Changing an antibody Fv against a Halomonas CheW-like domain-containing protein

The target was a CheW-like domain-containing protein from Halomonas: MAIGAPNHSLDAASHVALVLFSAGHTLAAIEARHIAGLAKSAHLPRCANAECLLLNAPLLSVAPTHWLTLQDAKGAWQLGVTGDVVLAHTPITELFPLPSLVASRHVSPALRGLTLANQTVRLLFDGAALNPALALQP

The starting antibody Fv, numbered sequentially along each chain, was: VH: QVKLVESGGGVVQPGRSLRLSCEASGFTVSDDYMHWVRQAPGKGLEWVAVIRQGGGETYYADSVKGRFTISRDNSKNTVFMQMDSLRAEDTAVYYCHRTYIEGLPGYLYWGQGTLVTVSS VL: DIQMTQSPSTLSASVGDRVTITCRASQSIRDNVAWYQQKAGKAPKLLIYKALLRLSGVPSRFSGSGSETDFTLTISSLQPDDVATYYCQQIYTPPLTFGQGTKVEIK

Predicted complex (target, then binder):
């Protein structure tokens, strides 16, 4: 409900707009309503790398190629991401809640579910629940 | 399935009026923008008008100001364009399309278009 | 009003060629440009949103670049399916003007 019910209508709840990307080599997504922009470089003082923030990685395996702009109570911040960054309108039938075995301490508590499309599984994170200050650093 | 269907096109004489409709299905009303874009035969795309669903703000291209009126019926999930004082240069295929307001707006939905021909 | 000047008007290239199409805004629009593909007799299809963001389902050979006033759509390796007319549009402030279009053909 919360992921699939932003300001979109009940008919729009049949699809959700997601920004697809990678955290290192791991496929991930965030609902587009939480993303204010995309840039090729970090230009805000508050930023974090997706591999560190989303996956609790101590070191980056892949350098970020794009930076997503998000908002929280302290203002705008940027998330460094990798891979092919695209905007998708995803059917809600491709969204799944977390299996109990996946709810592990090795992934951000912002993890809300999975997407499954064309044999591809992605981790779906709640962009509003992310806190860049919690990113682990080497 | 999200779908936008335009209707109301036809052949009319200069000075007459037409009303175009754009009916959306597969989604319901939210705070977004609905646009009209036209394309004269063999020519490029021309943005015509927009209406914001939530606030009702409207904007028009200079070429149609004062002659065209965009409106919305939220109970029917339909956008209209009343076209008065039609001229030969208004001859075009008229497309509607929808954009979102929140976050990264998506310009994903276009109708198939409806042809308006203004000739004597 | 913001003018969008698109070039070239027509482009002929061979399969496999790298193709670039440019669009210049008459004033800064930051990243507020969209790129469309239109095949004959069809509605336009959005390719790139806000200068850089490619839509899912659009082949990865399409990419966008630029900011402020100068924008580029690139097809890294032209395919027969890419024969179409391409438009840029400023999405910064109404009127949301389009470029004049670029017709892409195969030699």
């Amino acid at each position: 409900m919360a992921i699939g019910a932003p300001n979109h209508s009940l008919d729009a709840a049949s699809h959700v707009a997601l920004v697809l990307f990678s955290a290192g080599h791991t496929l991930a997504a965030i609902e587009a309503r939480h993303i204010a922009g995309l840039a090729k470089s970090a230009h805000l003082p508050r930023c974090a790398n997706a591999e560190c923030l989303l996956l609790n990685a101590p070191l980056l395996s892949v350098a970020p190629t794009h930076w997503l702009t998000l908002q929280d109570a302290k203002g705008a911040w940027q998330l460094g991401v990798t891979g092919d960054v695209v905007l998708a309108h995803t059917p809600i039938t491709e969204l799944f809640p977390l299996p109990s075995l996946v709810a592990s301490r090795h992934v951000s508590p912002a993890l809300r579910g999975l997407t499954l499309a064309n044999q591809t599984v992605r981790l779906l994170f709640d962009g509003a629940a992310l806190n860049p200050a919690l990113a682990l650093q080497p | 399935q999200v779908k936008l269907v335009e209707s109301g096109g036809g052949v009319v004489q200069p000075g007459r009026s037409l009303r175009l409709s754009c009916e959306a299905s597969g989604f319901t009303v939210s705070d977004d923008y609905m646009h009209w874009v036209r394309q004269a035969p063999g020519k490029g795309l021309e943005w015509v008008a927009v209406i914001r669903q939530g606030g009702g703000e409207t904007y028009y291209a200079d070429s149609v100001k004062g002659r065209f009126t965009i409106s919305r019926d939220n109970s029917k999930n339909t956008v209209f364009m009343q076209m008065d004082s039609l001229r030969a240069e208004d001859t075009a295929v008229y497309y509607c399309h929808r954009t979102y307001i929140e976050g990264l707006p998506g310009y994903l939905y276009w109708g198939q278009g409806t042809l308006v021909t203004v000739s004597s | 009003d913001i003018q969008m000047t698109q070039s070239p008007s027509t482009l002929s290239a061979s399969v496999g060629d790298r193709v670039t199409i440019t669009c210049r805004a008459s004033q800064s629009i930051r990243d507020n440009v969209a790129w469309y593909q239109q095949k004959a007799g069809k509605a336009p299809k959005l390719l790139i949103y806000k200068a850089l963001l490619r839509l899912s389902g659009v082949p990865s050979r399409f990419s966008g670049s630029g900011s402020e006033t100068d924008f580029t759509l690139t097809i890294s390796s032209l395919q027969p399916d890419d024969v179409a007319t391409y438009y840029c549009q400023q999405i910064y402030t109404p009127p949301l003007t389009f470029g004049q279009g670029t017709k892409v053909e195969i030699k």

All structures and binding outcomes here were computed, with no experimental measurements behind them.

1. The first candidate combined VH D32Y, P105G and G106F. VH D32 and P105 had no steady target contact, and VH G106 only grazed target L87. Carrying these changes, the binder was predicted to bind far better than the starting design, and all three were kept. The pose shifted: VH Y32 stayed out of contact, G105 brushed target A17, A32 and R33, and VH F106 made a backbone hydrogen bond to target H89, while VH Y109 lost its bond there. VH E102, L104 and Y107 gained contacts with target R33, V19 and A17, respectively. The CDR-H3 loop may have settled more closely, though no single change could be credited.

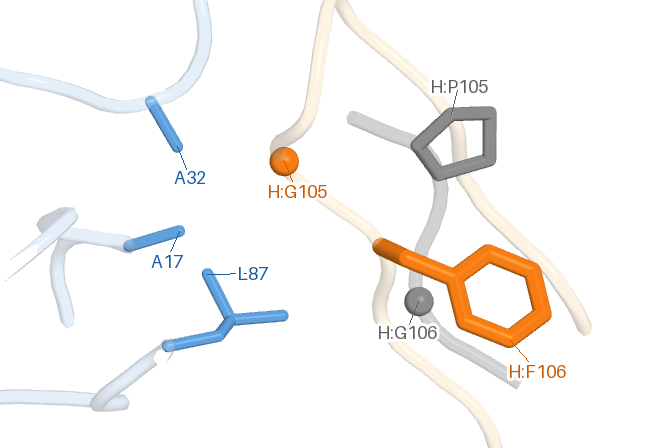
VH P105G and G106F near target A17, A32 and L87, with the old binder laid onto the new pose (old side chains gray, new ones orange, target blue). Each close-up shows one of several predicted models, with close polar atoms joined by dashes; the text goes by what most predictions agree on, which may be fewer bonds.

2. This candidate combined VH G103N, VH L104T and VL L53G. VH G103 grazed target A32, R33 and I35. VH L104 packed against target V19 and I35 to G37, with backbone hydrogen bonds to A32 and I35, while VL L53 lay against target L38 and V85 to L87. Predicted binding showed a large loss relative to the best design so far. No reliable pose emerged, plausibly because shrinking both leucines removed hydrophobic packing.

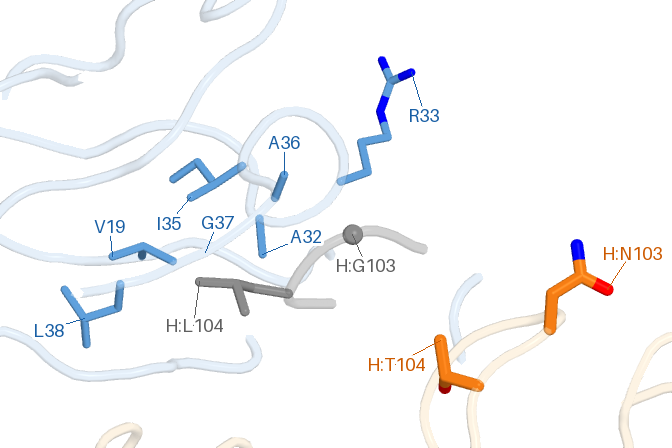
VH L104T and G103N laid onto the earlier pose, near target V19, A32 and I35.

3. VH L104F alone changed the leucine beside target V19 and I35. Checked in silico, it looked like a large downgrade. The binder could not be placed with confidence, suggesting that a rigid aromatic ring did not fit the leucine's space.

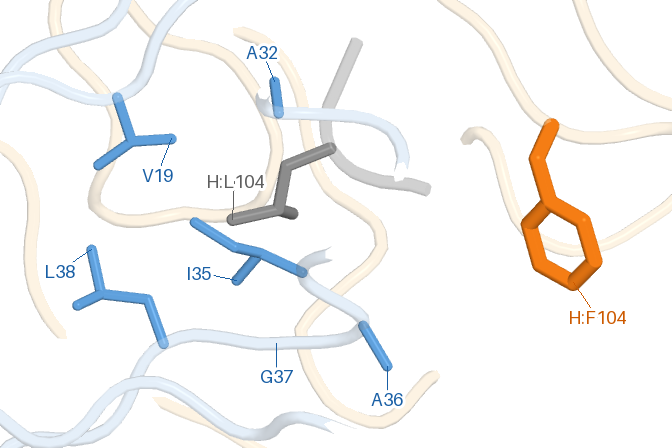
VH L104F laid onto the earlier pose, near target V19, I35 and G37.

4. VH R98I, VH L104I and VL L53W changed an arginine without steady target contact and both packing leucines. Together they made predicted binding weaker. In a shifted pose, VH I98 stayed out of contact, and VL W53 reached target V19, I35 and L68 but left V85 and V86. VH I104 still packed but lacked the leucine's backbone hydrogen bonds, and VH F106 and Y107 lost their bonds too. New hydrophobic contacts apparently did not make up for those losses.

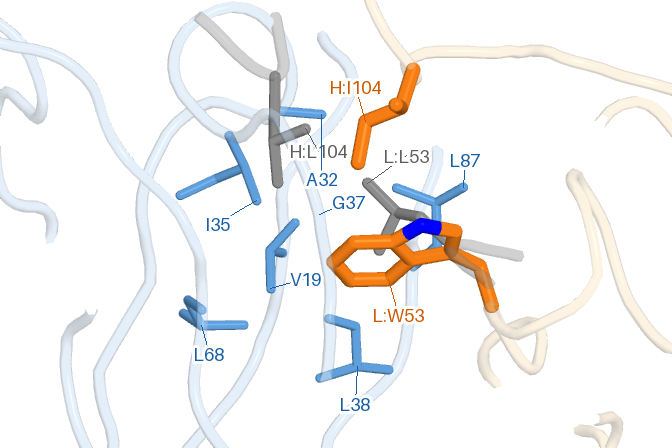
VL L53W and VH L104I near target V19, I35, L38 and L68.

5. Next came VH Y107N, VL L52P and VL S56K. VH Y107 packed against target A17 and H89 and hydrogen-bonded to the A17 backbone. VL L52 touched target L38 and A39, and VL S56 touched target A88 and bonded backbone to backbone with L87. With these changes, the binder was expected to bind far less avidly. Its pose was uncertain; losing the ring or constraining CDR-L2 with proline could each have contributed.

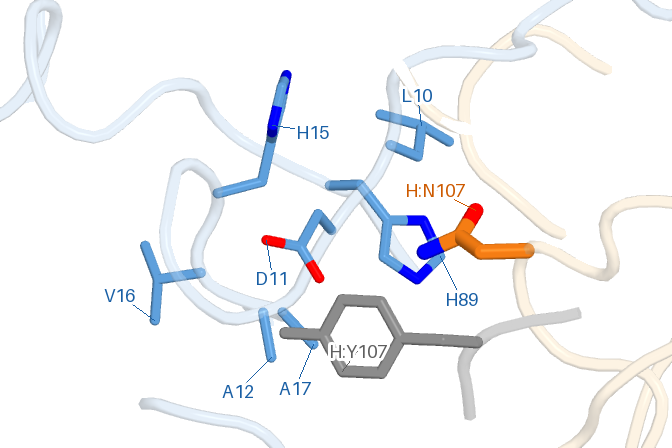
VH Y107N laid onto the earlier pose, near target H15, A17 and H89.

6. VH G105I replaced the glycine that brushed target A17, A32 and R33. The variant was predicted to bind far more weakly than the best design so far, and no dependable pose was found. Glycine takes little room and permits unusual backbone angles, and branched isoleucine may have failed on either count.

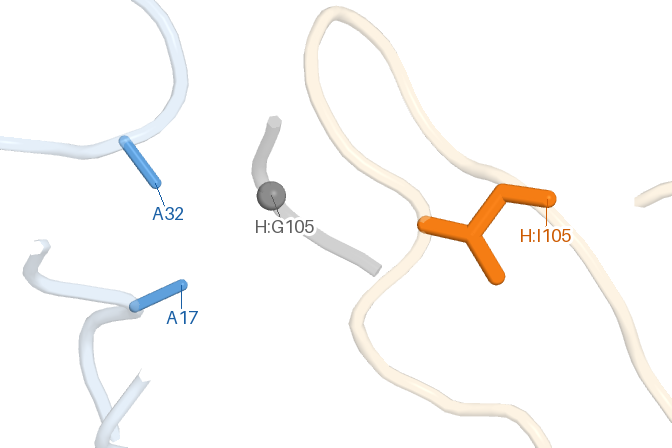
VH G105I laid onto the earlier pose, near target A17 and A32.

7. VH E102D, L104F and Y107L altered the residues resting against target R33, the V19 and I35 patch, and A17 and H89, respectively. Carrying them, the binder was predicted to bind far worse, with no trustworthy pose. VH L104F had done as much alone, so little could be learned about the other two.

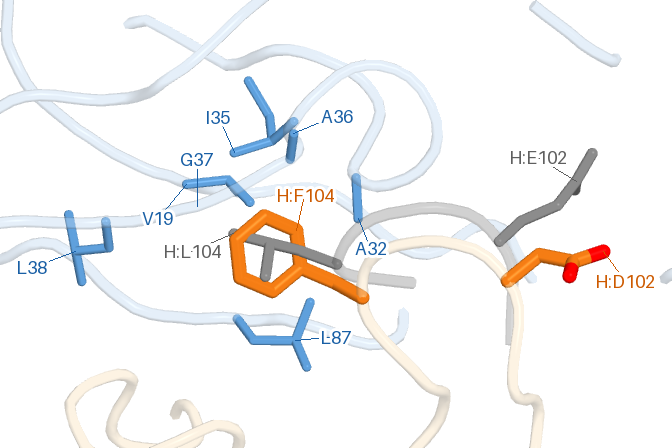
VH L104F and E102D near target V19, A32 and I35.

8. VH L108E put a charge at a CDR-H3 position with no steady target contact. Computed binding showed a gain, and this candidate became the best design so far. The pose shifted, but the glutamate made no steady contact either, so the contacts did not explain the gain.

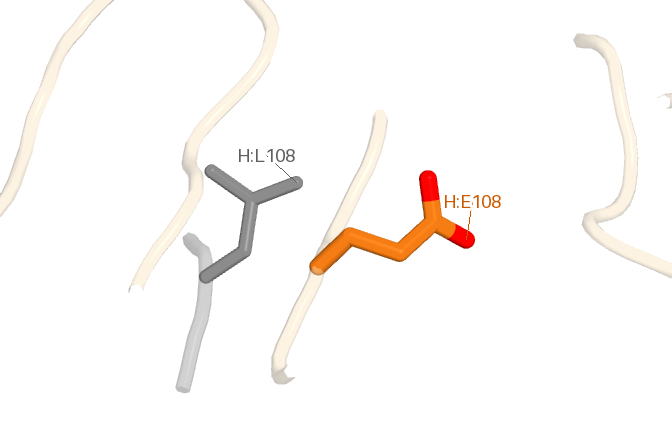
VH L108E, with no target residue close enough to be drawn.

9. VH L104G removed the side chain packed against target V19 and I35 to G37. In silico, this looked like a large downgrade. The glycine only skimmed the target and lacked the backbone bonds to A32 and I35. As the pose shifted, VH E102, VL L52 and VL L55 lost packing against target R33, A39 and L87, respectively. The leucine probably anchored more than its own loop.

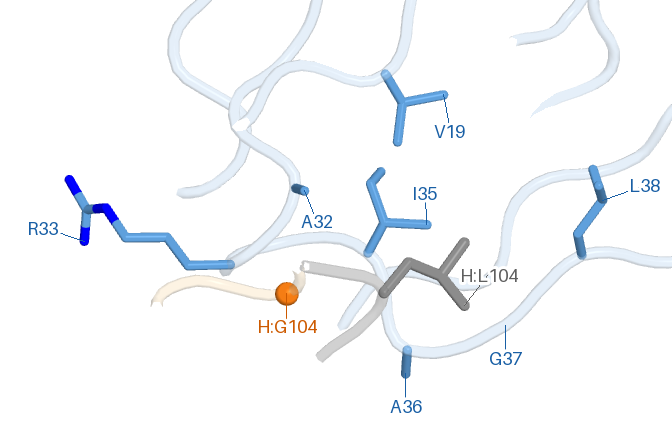
VH L104G near target V19, A32, I35 and G37.

10. This candidate combined VH Y33D, F106A and Y107F. VH Y33 touched target I3, VH F106 bonded through its backbone to target H89, and VH Y107 engaged target A17 and H89. The changes left predicted binding about the same and were not kept. In a shifted pose, VH D33 lost contact, while VH A106 retained the backbone bond. VH F107 lost the hydrogen bond but packed against target L10, A17 and H89. The backbone at 106 and the ring at 107 seemed to be the useful parts.

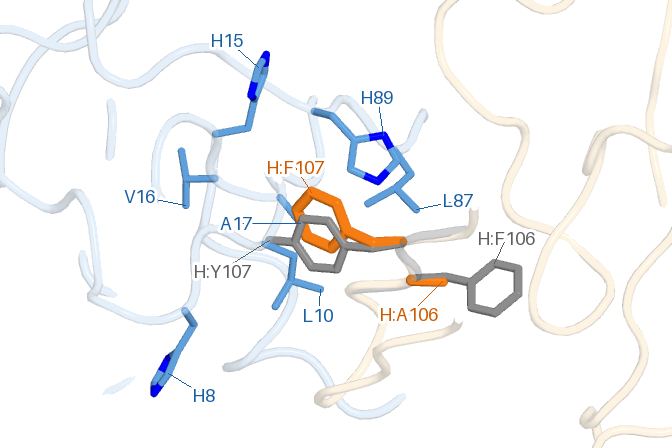
VH Y107F and F106A near target L10, A17 and H89.

11. VH G103A, VL L53I and VL L55N changed the glycine grazing target A32, R33 and I35, and two leucines that both touched target L87. With them, the binder was expected to bind far less avidly. No convincing pose remained. Crowding at VH 103 or poorer hydrophobic packing by CDR-L2 might have been responsible.

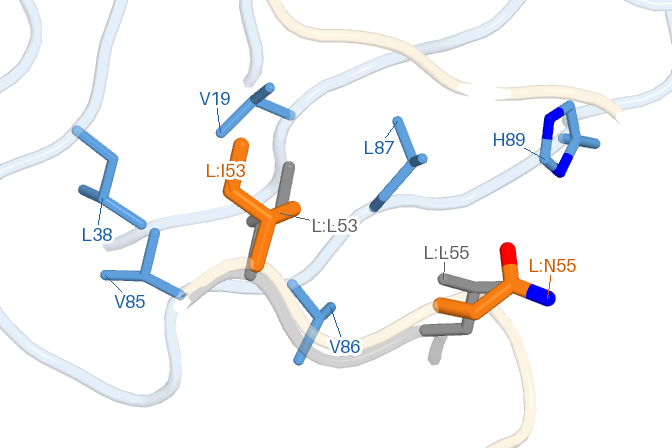
VL L53I and L55N laid onto the earlier pose, near target L38, V86 and L87.

12. VH G55S changed a CDR-H2 glycine without steady target contact. The variant was predicted to bind on par with the best design so far and was set aside. The serine also stayed clear of the target, and a new contact between VH V2 and target D11 brought no evident benefit.

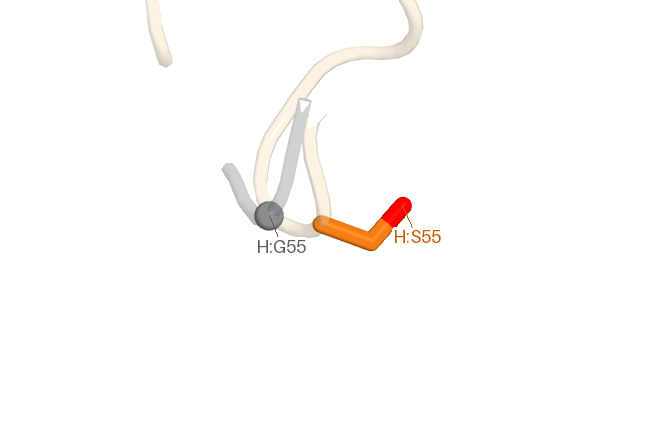
VH G55S, with no target residue close enough to be drawn.

13. VH Y33D, now alone, replaced the tyrosine resting against target I3. Carrying it, the binder was predicted to bind much as before, and the change was not kept. The aspartate made no steady contact, suggesting that this tyrosine's hold on the target's N-terminal loop contributed little.

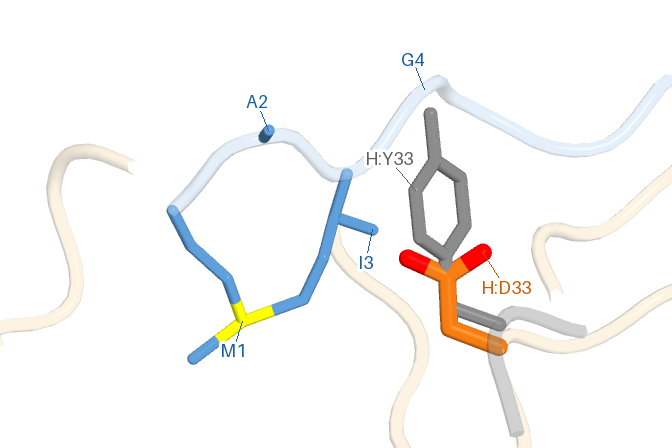
VH Y33D near target M1, A2, I3 and G4.

14. VL T93S trimmed a threonine that grazed target A2. Modelled binding was on a level with the best design so far, which stayed in place. The serine lost that faint contact, which had probably mattered little.

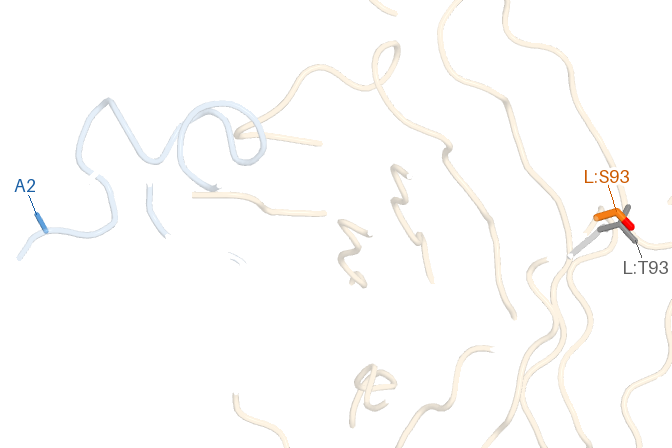
VL T93S near target A2.

15. VL L53M changed only the leucine against target L38, V85, V86 and L87. In silico, it looked like a downgrade. Methionine gained target V19 and lost V85 while keeping the rest. Both side chains are hydrophobic, so leucine's shape and lower flexibility probably suited this patch better.

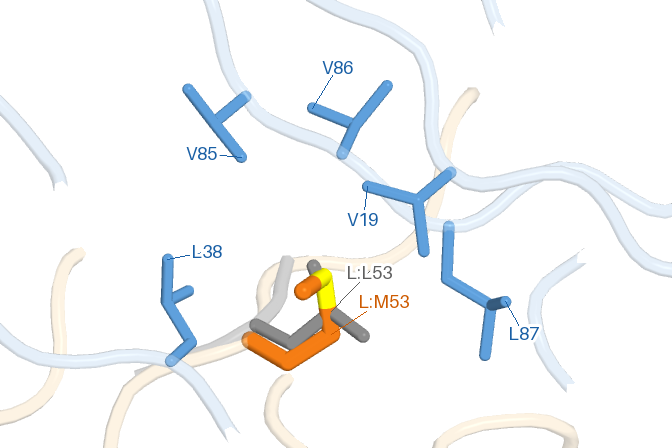
VL L53M near target V19, L38 and V85 to L87.

16. VH G105E, VH F106N and VL L53I changed the glycine near target A32, the residue backbone-bonded to target H89, and the leucine against target L38 and V85 to L87. They made predicted binding much weaker and left the pose unresolved. Earlier replacements at VH 105 and VL 53 made both suspect, though neither was isolated here.

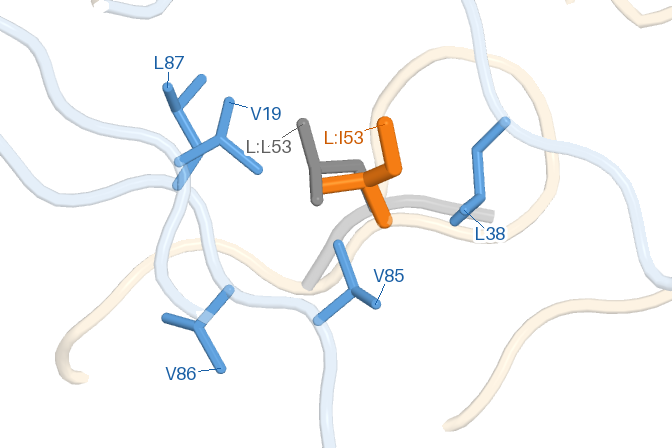
VL L53I near target V19, L38 and V85 to L87.

17. VL I91L changed a CDR-L3 residue with no steady target contact. With it, the binder was expected to bind about as before, and it was not kept. The leucine made no steady contact either, consistent with a position outside the interface.

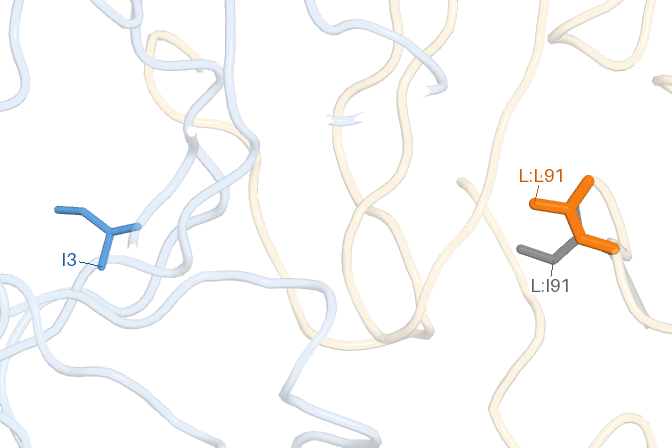
VL I91L near target I3.

The best design overall was candidate 8, carrying VH D32Y, P105G, G106F and L108E. It had a confidently modelled interface and was predicted to bind far better than the start: VH: QVKLVESGGGVVQPGRSLRLSCEASGFTVSDYYMHWVRQAPGKGLEWVAVIRQGGGETYYADSVKGRFTISRDNSKNTVFMQMDSLRAEDTAVYYCHRTYIEGLGFYEYWGQGTLVTVSS VL: DIQMTQSPSTLSASVGDRVTITCRASQSIRDNVAWYQQKAGKAPKLLIYKALLRLSGVPSRFSGSGSETDFTLTISSLQPDDVATYYCQQIYTPPLTFGQGTKVEIK

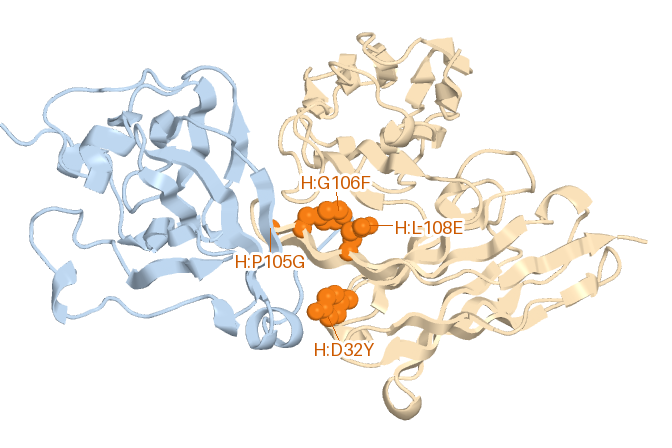
The whole final complex, with the target pale blue, the binder pale orange and the side chains that differ from the start as orange spheres.

The predictions favored a binder that gripped this target with CDR-H3 and CDR-L2, combining fitted hydrophobic side chains with backbone hydrogen bonds. Leucine was preferred at VH 104, against target V19 and I35 to G37, and at VL 53, against target L38 and V85 to L87. Glycine appeared to suit VH 105, and perhaps VH 103. Near target A17 and H89, an aromatic ring seemed useful at VH 107, whereas VH 106 bonded through its backbone and tolerated alanine in one combination. Glutamate was favored over leucine at VH 108, for unclear reasons.

VL R54 formed a salt bridge with target D84 and, like VL S56, a backbone bond with target L87, though neither was tested alone. Contacts from VH 33 and VL 93 to the target's N-terminus appeared dispensable. The changes to avoid, by these predictions, were enlarging VH G105 and making either central leucine smaller, bulkier or differently shaped.